Biochemist: What is the starting design, and how does it sit? The target is a carboxymuconolactone decarboxylase-like domain-containing protein from Alphaproteobacteria, and the binder is a nanobody.

Target: MTKDQTTKKAFETAAKLFGGDMPKTGAPKIFGEASFAHIYGEIWPRAGLDLKTRSLITVAALVATNKPEELAIHLKGALNMGWTQDQLAELMLHLSYYAGFPSGIEGAKVLADICRDGG

Starting nanobody: QVQLVESGGGLVQPGGSLRLSCAASGFESDLELEYWVRQAPGKGPEWLSHMNLKKGTAKYTDSVKGRFTISRDNAKNTLYLQMNSLKPDDTAVYYCVAFPKKNKDDVYWGQGTQVTVSS

Co-folded model of the target and the binder:
């Protein structure tokens, strides 16, 4: 796949994941350009795991590594993929026992903020 | 057969207006997301505006916000892009892109319609 074809696929995949709302990051442009095509154009479209499953795995990793800005982005994606607020709250509790309660509690707070703001 | 047919492109002077249409036919399932995307010579695709049909929302990238309006005629299954205050930088091929409701199938692209803004 050429770089242009991979970038096109990345936009398609990100649009599916986020419901058309392309995420805005504070990262310098070159980081976004280098990673966006590979993440959403090559990894996320792989058939081995579907988008909904990959979304949950991504949320779990961001909770465990304490990345709340990226977590907010991917929690919105997880909700768009059909994970419920209750299921995502259950995930935060589950992760507290493996990634530590401060991480799980922060994840639960980010989820509450997103659901309060989006209704 | 699934088809997306764009129309309404052409040559227009700076400051002018055009209305693009995208007639969709042959889809067996409902659409969940529709996009207008443009590509100028030597540039990557720019994802300009979308309708999220599940949420009932419309959004725009900053470069066209306030000048372009996306709308849809559900009875005709047709997406529109009203383009006002056109600038030479708006010169591009314009595509409509349709996303079927949560399906494993690929995203559908129209053939594109050329818009040229020039004196």
């Amino acid at each position: 796949m050429t770089k242009d074809q991979t970038t096109k696929k990345a936009f398609e995949t990100a649009a599916k994941l986020f419901g058309g709302d392309m995420p805005k990051t504070g990262a310098p442009k070159i980081f976004g350009e280098a990673s966006f095509a590979h993440i959403y154009g090559e990894i996320w479209p792989r058939a081995g795991l579907d988008l909904k499953t990959r979304s949950l795995i991504t949320v779990a990793a961001l909770v465990a590594t304490n990345k709340p800005e990226e977590l907010a982005i991917h929690l919105k994606g997880a909700l768009n993929m059909g994970w419920t607020q209750d299921q995502l709250a259950e995930l935060m509790l589950h992760l507290s026992y493996y990634a530590g309660f401060p991480s799980g509690i922060e994840g639960a707070k980010v989820l509450a903020d997103i659901c309060r703001d989006g209704g | 057969q699934v088809q997306l047919v764009e129309s309404g492109g052409g040559l227009v002077q700076p400051g002018g207006s055009l209305r693009l249409s995208c007639a969709a036919s042959g889809f067996e399932s409902d659409l969940e997301l529709e996009y207008w995307v443009r590509q100028a010579p030597g540039k990557g695709p720019e994802w300009l505006s979308h309708m999220n049909l599940k949420k009932g929302t419309a959004k725009y990238t900053d470069s066209v916000k306030g000048r372009f309006t996306i709308s849809r005629d559900n009875a005709k299954n047709t997406l529109y892009l009203q383009m006002n205050s056109l600038k030479p930088d708006d010169t591009a091929v314009y595509y409509c892109v349709a996303f079927p409701k949560k399906n494993k199938d690929d995203v559908y692209w129209g053939q594109g319609t050329q818009v040229t803004v020039s004196s």

Structural biologist: All structures and binding outcomes here are computed, not measured. Numbering runs sequentially along each chain, without an antibody scheme. The binder's W47, F99, V107 and W109 lie against a target helix bearing K8, F11, E12, A15 and K16. The target loop that follows, G19 to D21, meets L33 and Y35 of CDR1 and H50, N52, K55 and K59 of CDR2.

Biochemist: Suppose the first round introduces H50T/K59H/D106E. What happens to binding?

Structural biologist: It likely improves, making this the running best. The smaller T50 keeps the hydrogen bond to target G20's backbone, H59 replaces a salt bridge to target D21 with a hydrogen bond, and position 106 stays unengaged. The pose shifts, bringing the framework against target D4 and F11. No substitution can be credited alone.

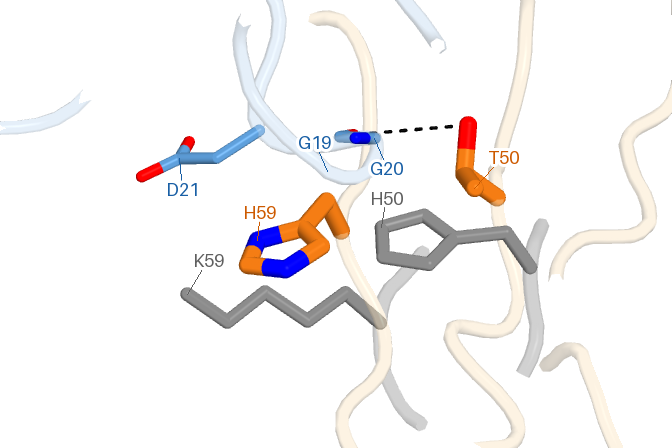
H50T and K59H beside target G19, G20 and D21, with old side chains gray, new ones orange and target residues blue. Throughout, dashed lines are the polar contacts of just the one model drawn; the description keeps to bonds found in a majority of the models.

Biochemist: Is L33H/H59K/F99L stronger, weaker or unchanged?

Structural biologist: Weaker, by prediction. H33 bonds to target G20 and K59 regains its salt bridge, but T50 and N52 lose their bonds to the target backbone. L99 only grazes the helix where phenylalanine packed.

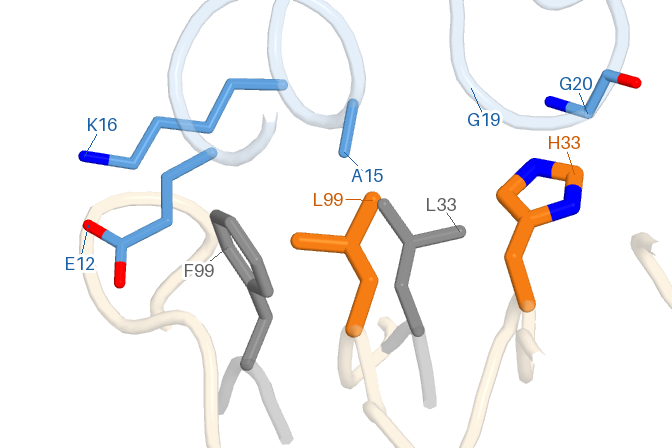
L33H and F99L near target A15, K16, G19 and G20.

Biochemist: Does Y35R/T50Y lose affinity?

Structural biologist: Yes, a large loss is predicted, with no reliable pose. Y35 normally rests on target A15 and T50 on target G20. Charge or bulk may fit poorly there, but that is inference.

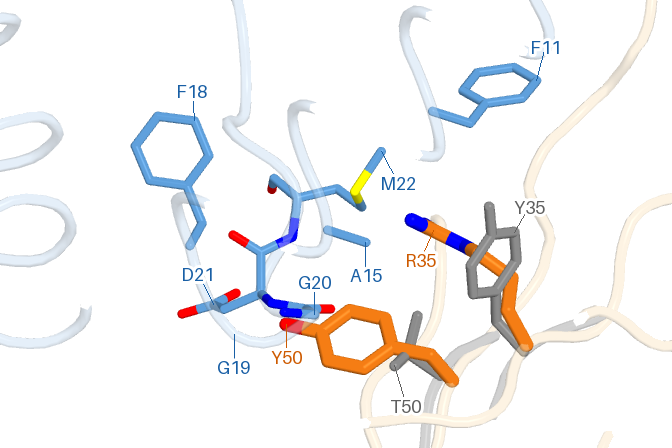
Y35R and T50Y, laid onto the earlier pose, near target F11, A15 and G20.

Biochemist: What is expected of Y35W/T50H/H59N against the running best?

Structural biologist: Binding is likely much impaired. The substitutions replace residues touching target A15, G20 and D21. Larger rings might crowd the site, but the placement is too uncertain to tell.

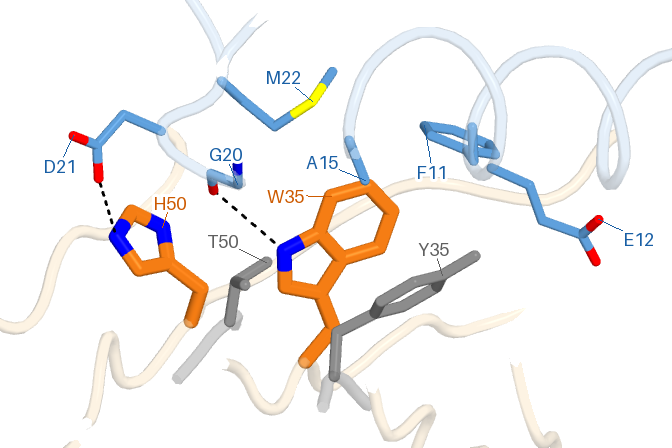
Y35W and T50H near target A15, G20 and D21.

Biochemist: Is H59K/F99L/K104G enhancing, neutral or detrimental?

Structural biologist: Detrimental in the model. K59 touches target D21 without bonding, L99 keeps only target K16, and T50 loses its hydrogen bond. G104 retains lysine's bond to K16, which uses the binder's backbone.

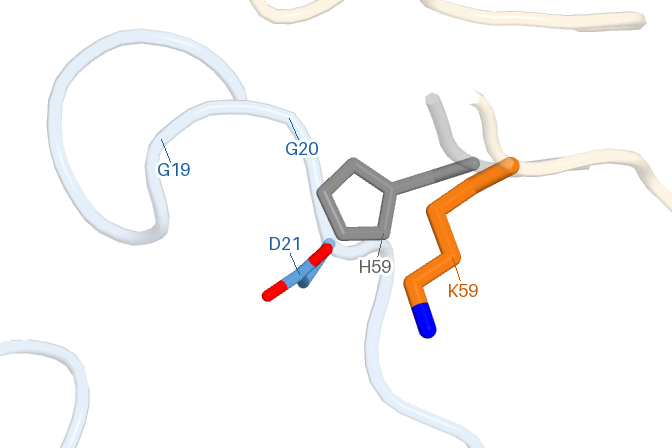
H59K beside target G19, G20 and D21.

Biochemist: What would L33F/H59V/F99Y do to binding?

Structural biologist: Probably weaken it. V59 gives up histidine's contacts with target G20 and D21, F33 and Y99 both leave target A15, and the hydrogen bonds from binder N52 and K104 disappear.

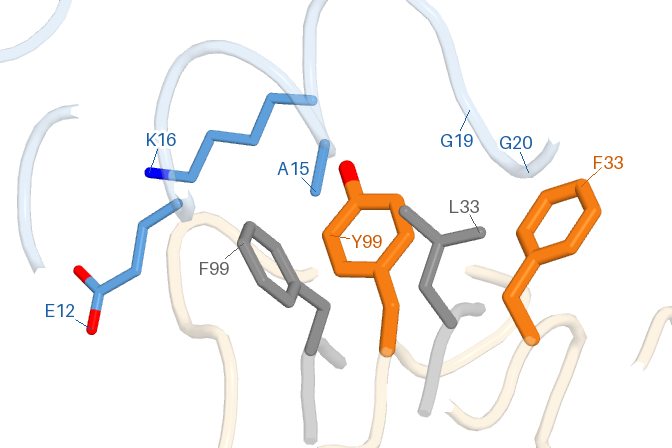
L33F and F99Y near target A15, K16, G19 and G20.

Biochemist: Where does L33A/N52S/H59N fall: stronger, weaker or unchanged?

Structural biologist: Predicted weaker. The shorter A33 scarcely reaches the loop, and S52 lacks asparagine's bond to target G19. As the pose shifts, N59 moves to target M22 and K24, and T50 loses its bond.

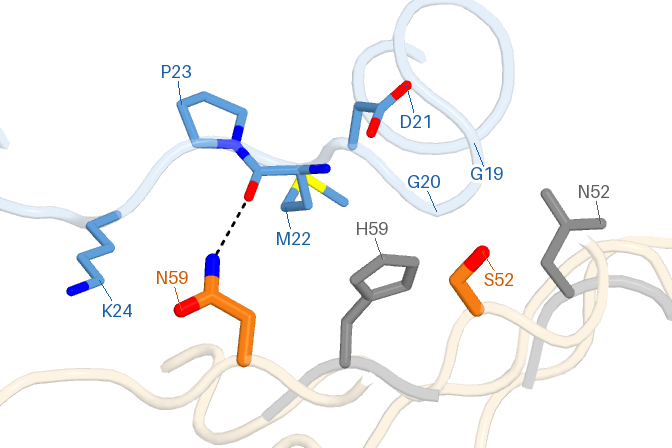
H59N and N52S along target G19 to K24.

Biochemist: Does Y35E/F99L lose affinity?

Structural biologist: No, it gains predicted affinity and becomes the running best. The contacts don't explain why. E35 only brushes the helix where tyrosine packed, L99 keeps target K16 but leaves E12 and A15, and binder T50 and H59 lose hydrogen bonds.

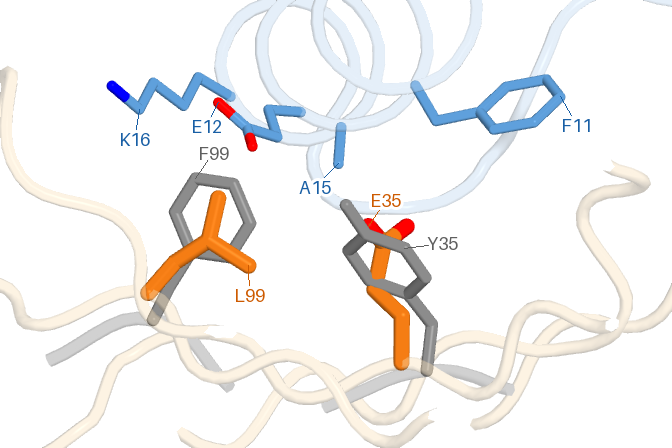
F99L and Y35E facing target F11, E12, A15 and K16.

Biochemist: What is the expected outcome of E35L/K104G?

Structural biologist: Likely improved, and both carry forward. L35 settles on target A15, G104 preserves the backbone bond to target K16, and T50 bonds to target G20 again. Leucine plausibly suits this nonpolar patch better than glutamate, which also sits near the target's acidic E12, though K104G may contribute.

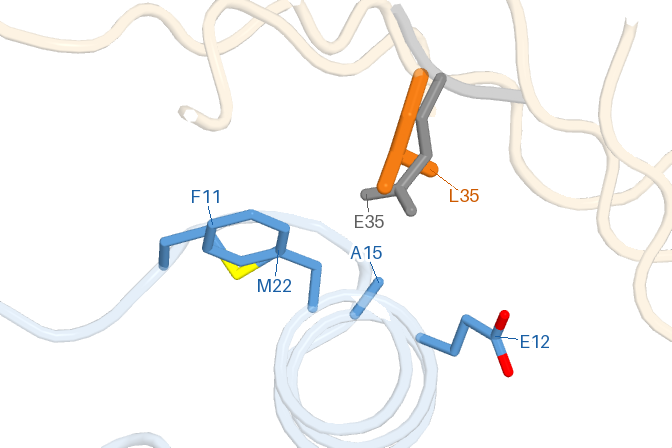
E35L among target F11, E12, A15 and M22.

Biochemist: How would you classify L33F/L35A?

Structural biologist: Strongly detrimental, by prediction. F33 touches target A15 and G19 as leucine does, but A35 no longer reaches A15, and binder V37 leaves target F11. Alanine may be too short to fill that space.

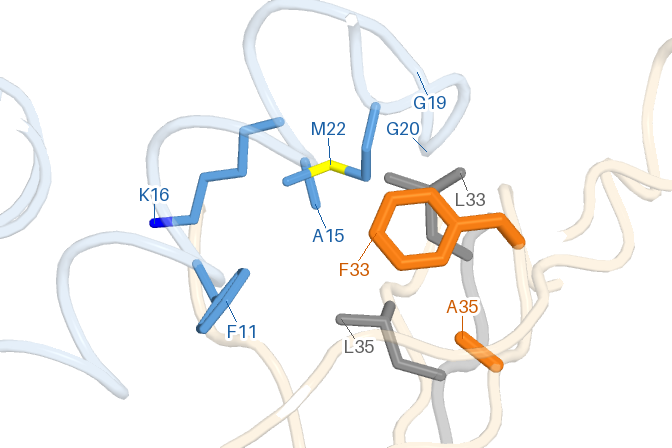
L33F and L35A near target F11, A15 and G19.

Biochemist: Suppose T50M/L99G goes in. What happens?

Structural biologist: Binding probably weakens greatly. M50 spreads over target A15, G20 and M22 but has no hydroxyl for threonine's hydrogen bond. G99 loses target K16, the pose shifts, and L35 comes off the helix.

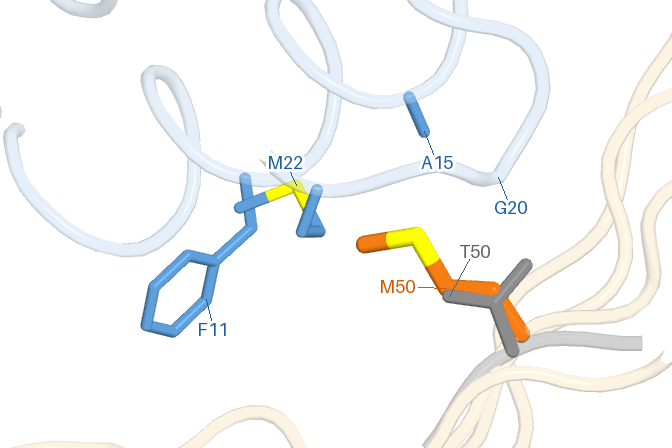
T50M among target F11, A15, G20 and M22.

Biochemist: Stronger, weaker or unchanged for T50R/G104A?

Structural biologist: Predicted far weaker, without a trustworthy pose. Both original residues make hydrogen bonds, to target G20 and K16 respectively. A long, charged arginine may not fit threonine's place against the loop.

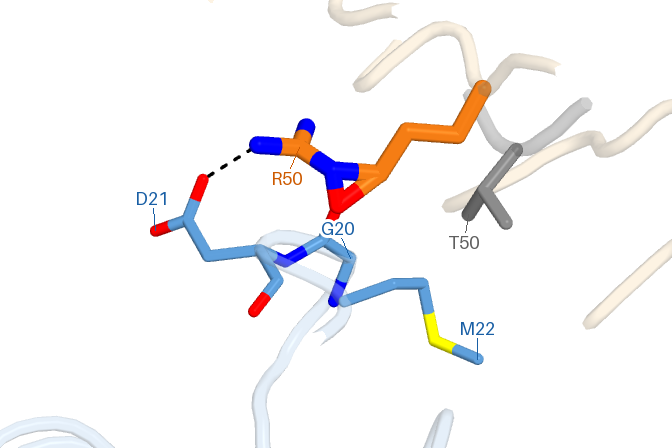
T50R beside target G20, D21 and M22.

Biochemist: Does T50Y/D105E cost affinity?

Structural biologist: Yes, the expected loss is large, and again no dependable pose emerges. D105 merely skims target K16, whereas T50 bonds to target G20, so the bulky tyrosine is the likelier cause.

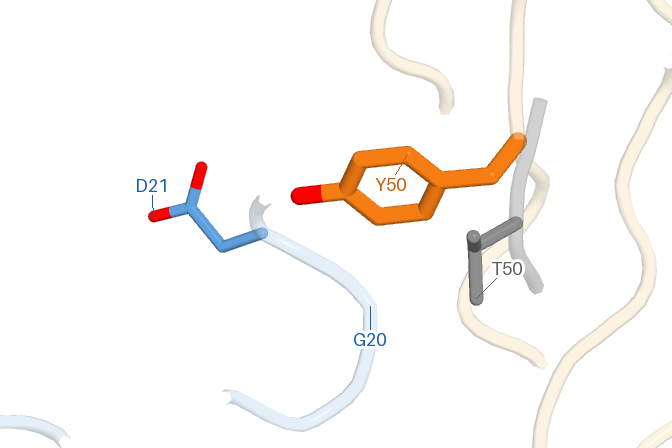
T50Y beside target G20 and D21.

Biochemist: How should T50N/L99S compare with the running best?

Structural biologist: Likely much impaired. N50 touches target M22 instead of bonding to G20, so polarity alone seems insufficient there. S99 loses target K16, and binder L35 and H59 lose their packing, despite new bonds elsewhere to target D21.

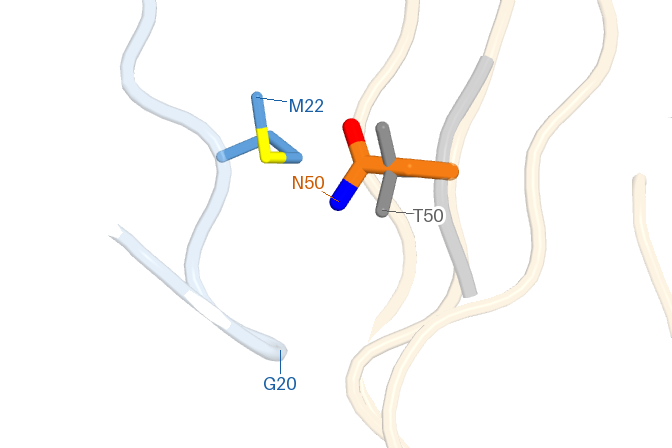
T50N near target G20 and M22, with the old binder laid onto the new pose.

Biochemist: Is N52D/G104R enhancing, neutral or detrimental?

Structural biologist: Detrimental, as modelled. The hydrogen bonds from these positions to target G19 and K16 vanish, as does T50's. Aspartate lacks asparagine's donor group, which may explain the loss at G19.

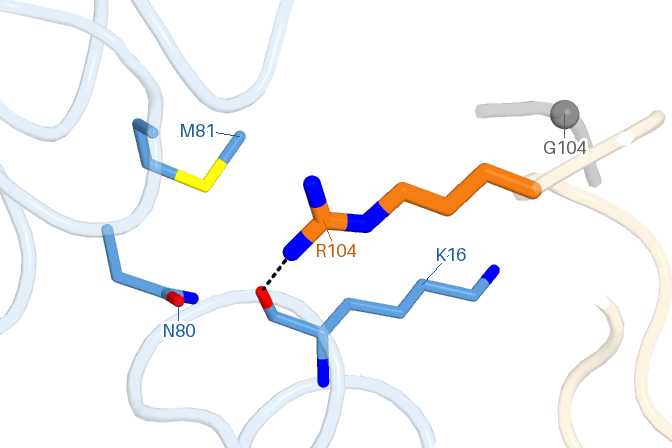
G104R near target K16, N80 and M81.

Biochemist: What would happen with T50I/V107I?

Structural biologist: Binding would probably weaken. I107 rests on target E12 just as valine does. I50 is branched like threonine and touches target G20 and M22, but loses the hydrogen bond, suggesting that the hydroxyl matters.

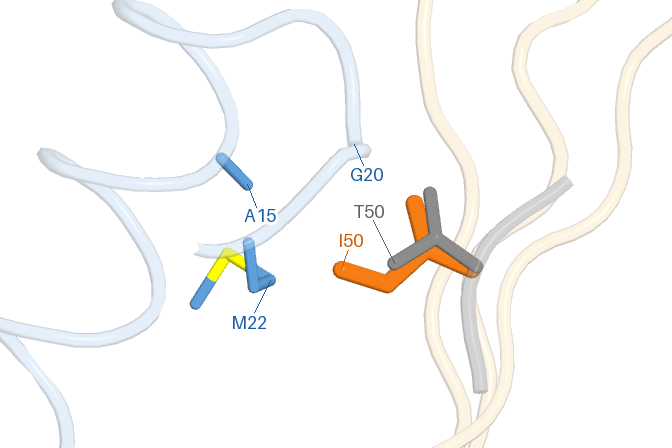
T50I near target A15, G20 and M22.

Biochemist: Which bin takes L35Y/H59K/D105P: stronger, weaker or unchanged?

Structural biologist: Far weaker, by prediction. Y35 reaches beyond target A15 to F11, M22 and G19, K59 forms a salt bridge with target D21, and P105's backbone bonds to target K16. Yet binder N52 loses its bond, and L33 and P45 lose some packing. These mixed changes don't explain so large a drop.

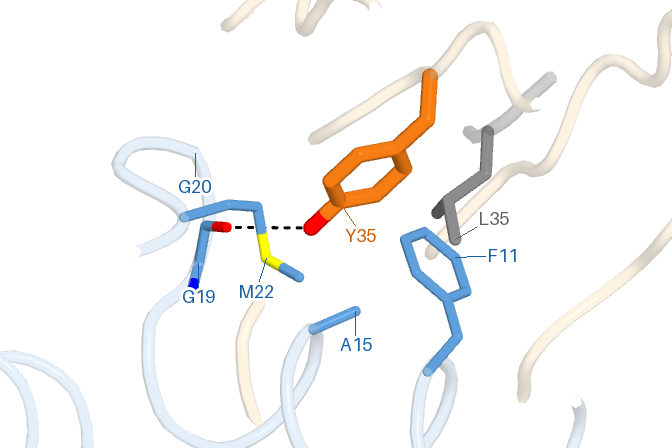
L35Y among target F11, A15, G19 and M22.

Biochemist: Does L33A/L99I/D105Y lose affinity?

Structural biologist: Yes, heavily in the model. I99 adds contact with target A15, and Y105, like aspartate, hardly meets target K16. A33 loses leucine's packing against target A15 and G19, and the pose shifts, perhaps because that bridge between helix and loop is gone.

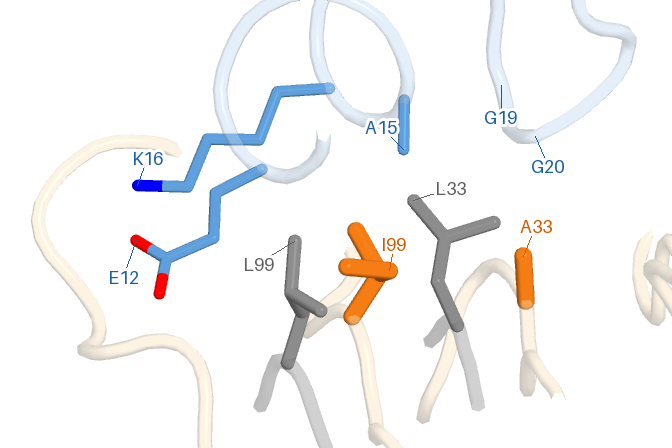
L99I and L33A near target A15, K16, G19 and G20.

Biochemist: Which design is best overall?

Structural biologist: The one from round nine, carrying Y35L/H50T/K59H/F99L/K104G/D106E. It is predicted to bind far better than the start, with a confidently modelled interface.

Final nanobody: QVQLVESGGGLVQPGGSLRLSCAASGFESDLELELWVRQAPGKGPEWLSTMNLKKGTAHYTDSVKGRFTISRDNAKNTLYLQMNSLKPDDTAVYYCVALPKKNGDEVYWGQGTQVTVSS

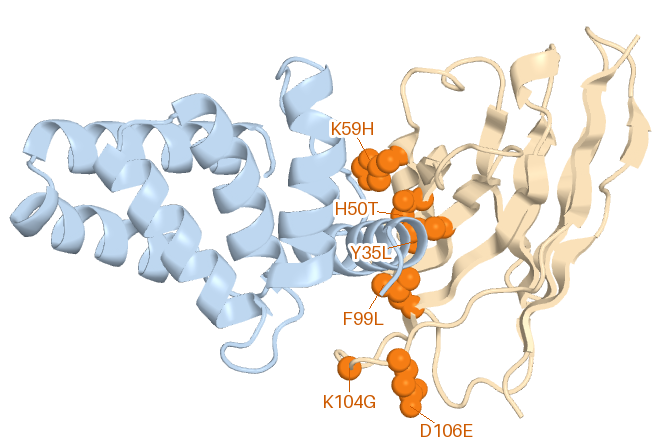
The final complex, target pale blue and binder pale orange, with side chains that differ from the start as orange spheres.

Biochemist: What does this target want from a binder?

Structural biologist: Since substitutions always come in groups, each preference is an inference. At the target's G19 to D21 loop, the predictions favor compact hydrogen-bonding partners for the backbone, T50 and N52, with H59 packed alongside. Along the helix they favor medium-sized nonpolar side chains: L33 and L35 on target A15, and L99 on target K16, which also bonds to G104's backbone. Binder V37 and W47 cover target F11, while Q39, P45, V107 and W109 hold the target's D4 to E12 stretch.

The predictions disfavor replacing T50, especially with something bulky, and shrinking positions 33, 35 or 99 to very small residues. Every variant restoring K59 also fares worse, so a salt bridge to target D21 appears to be no substitute for a close fit to the loop.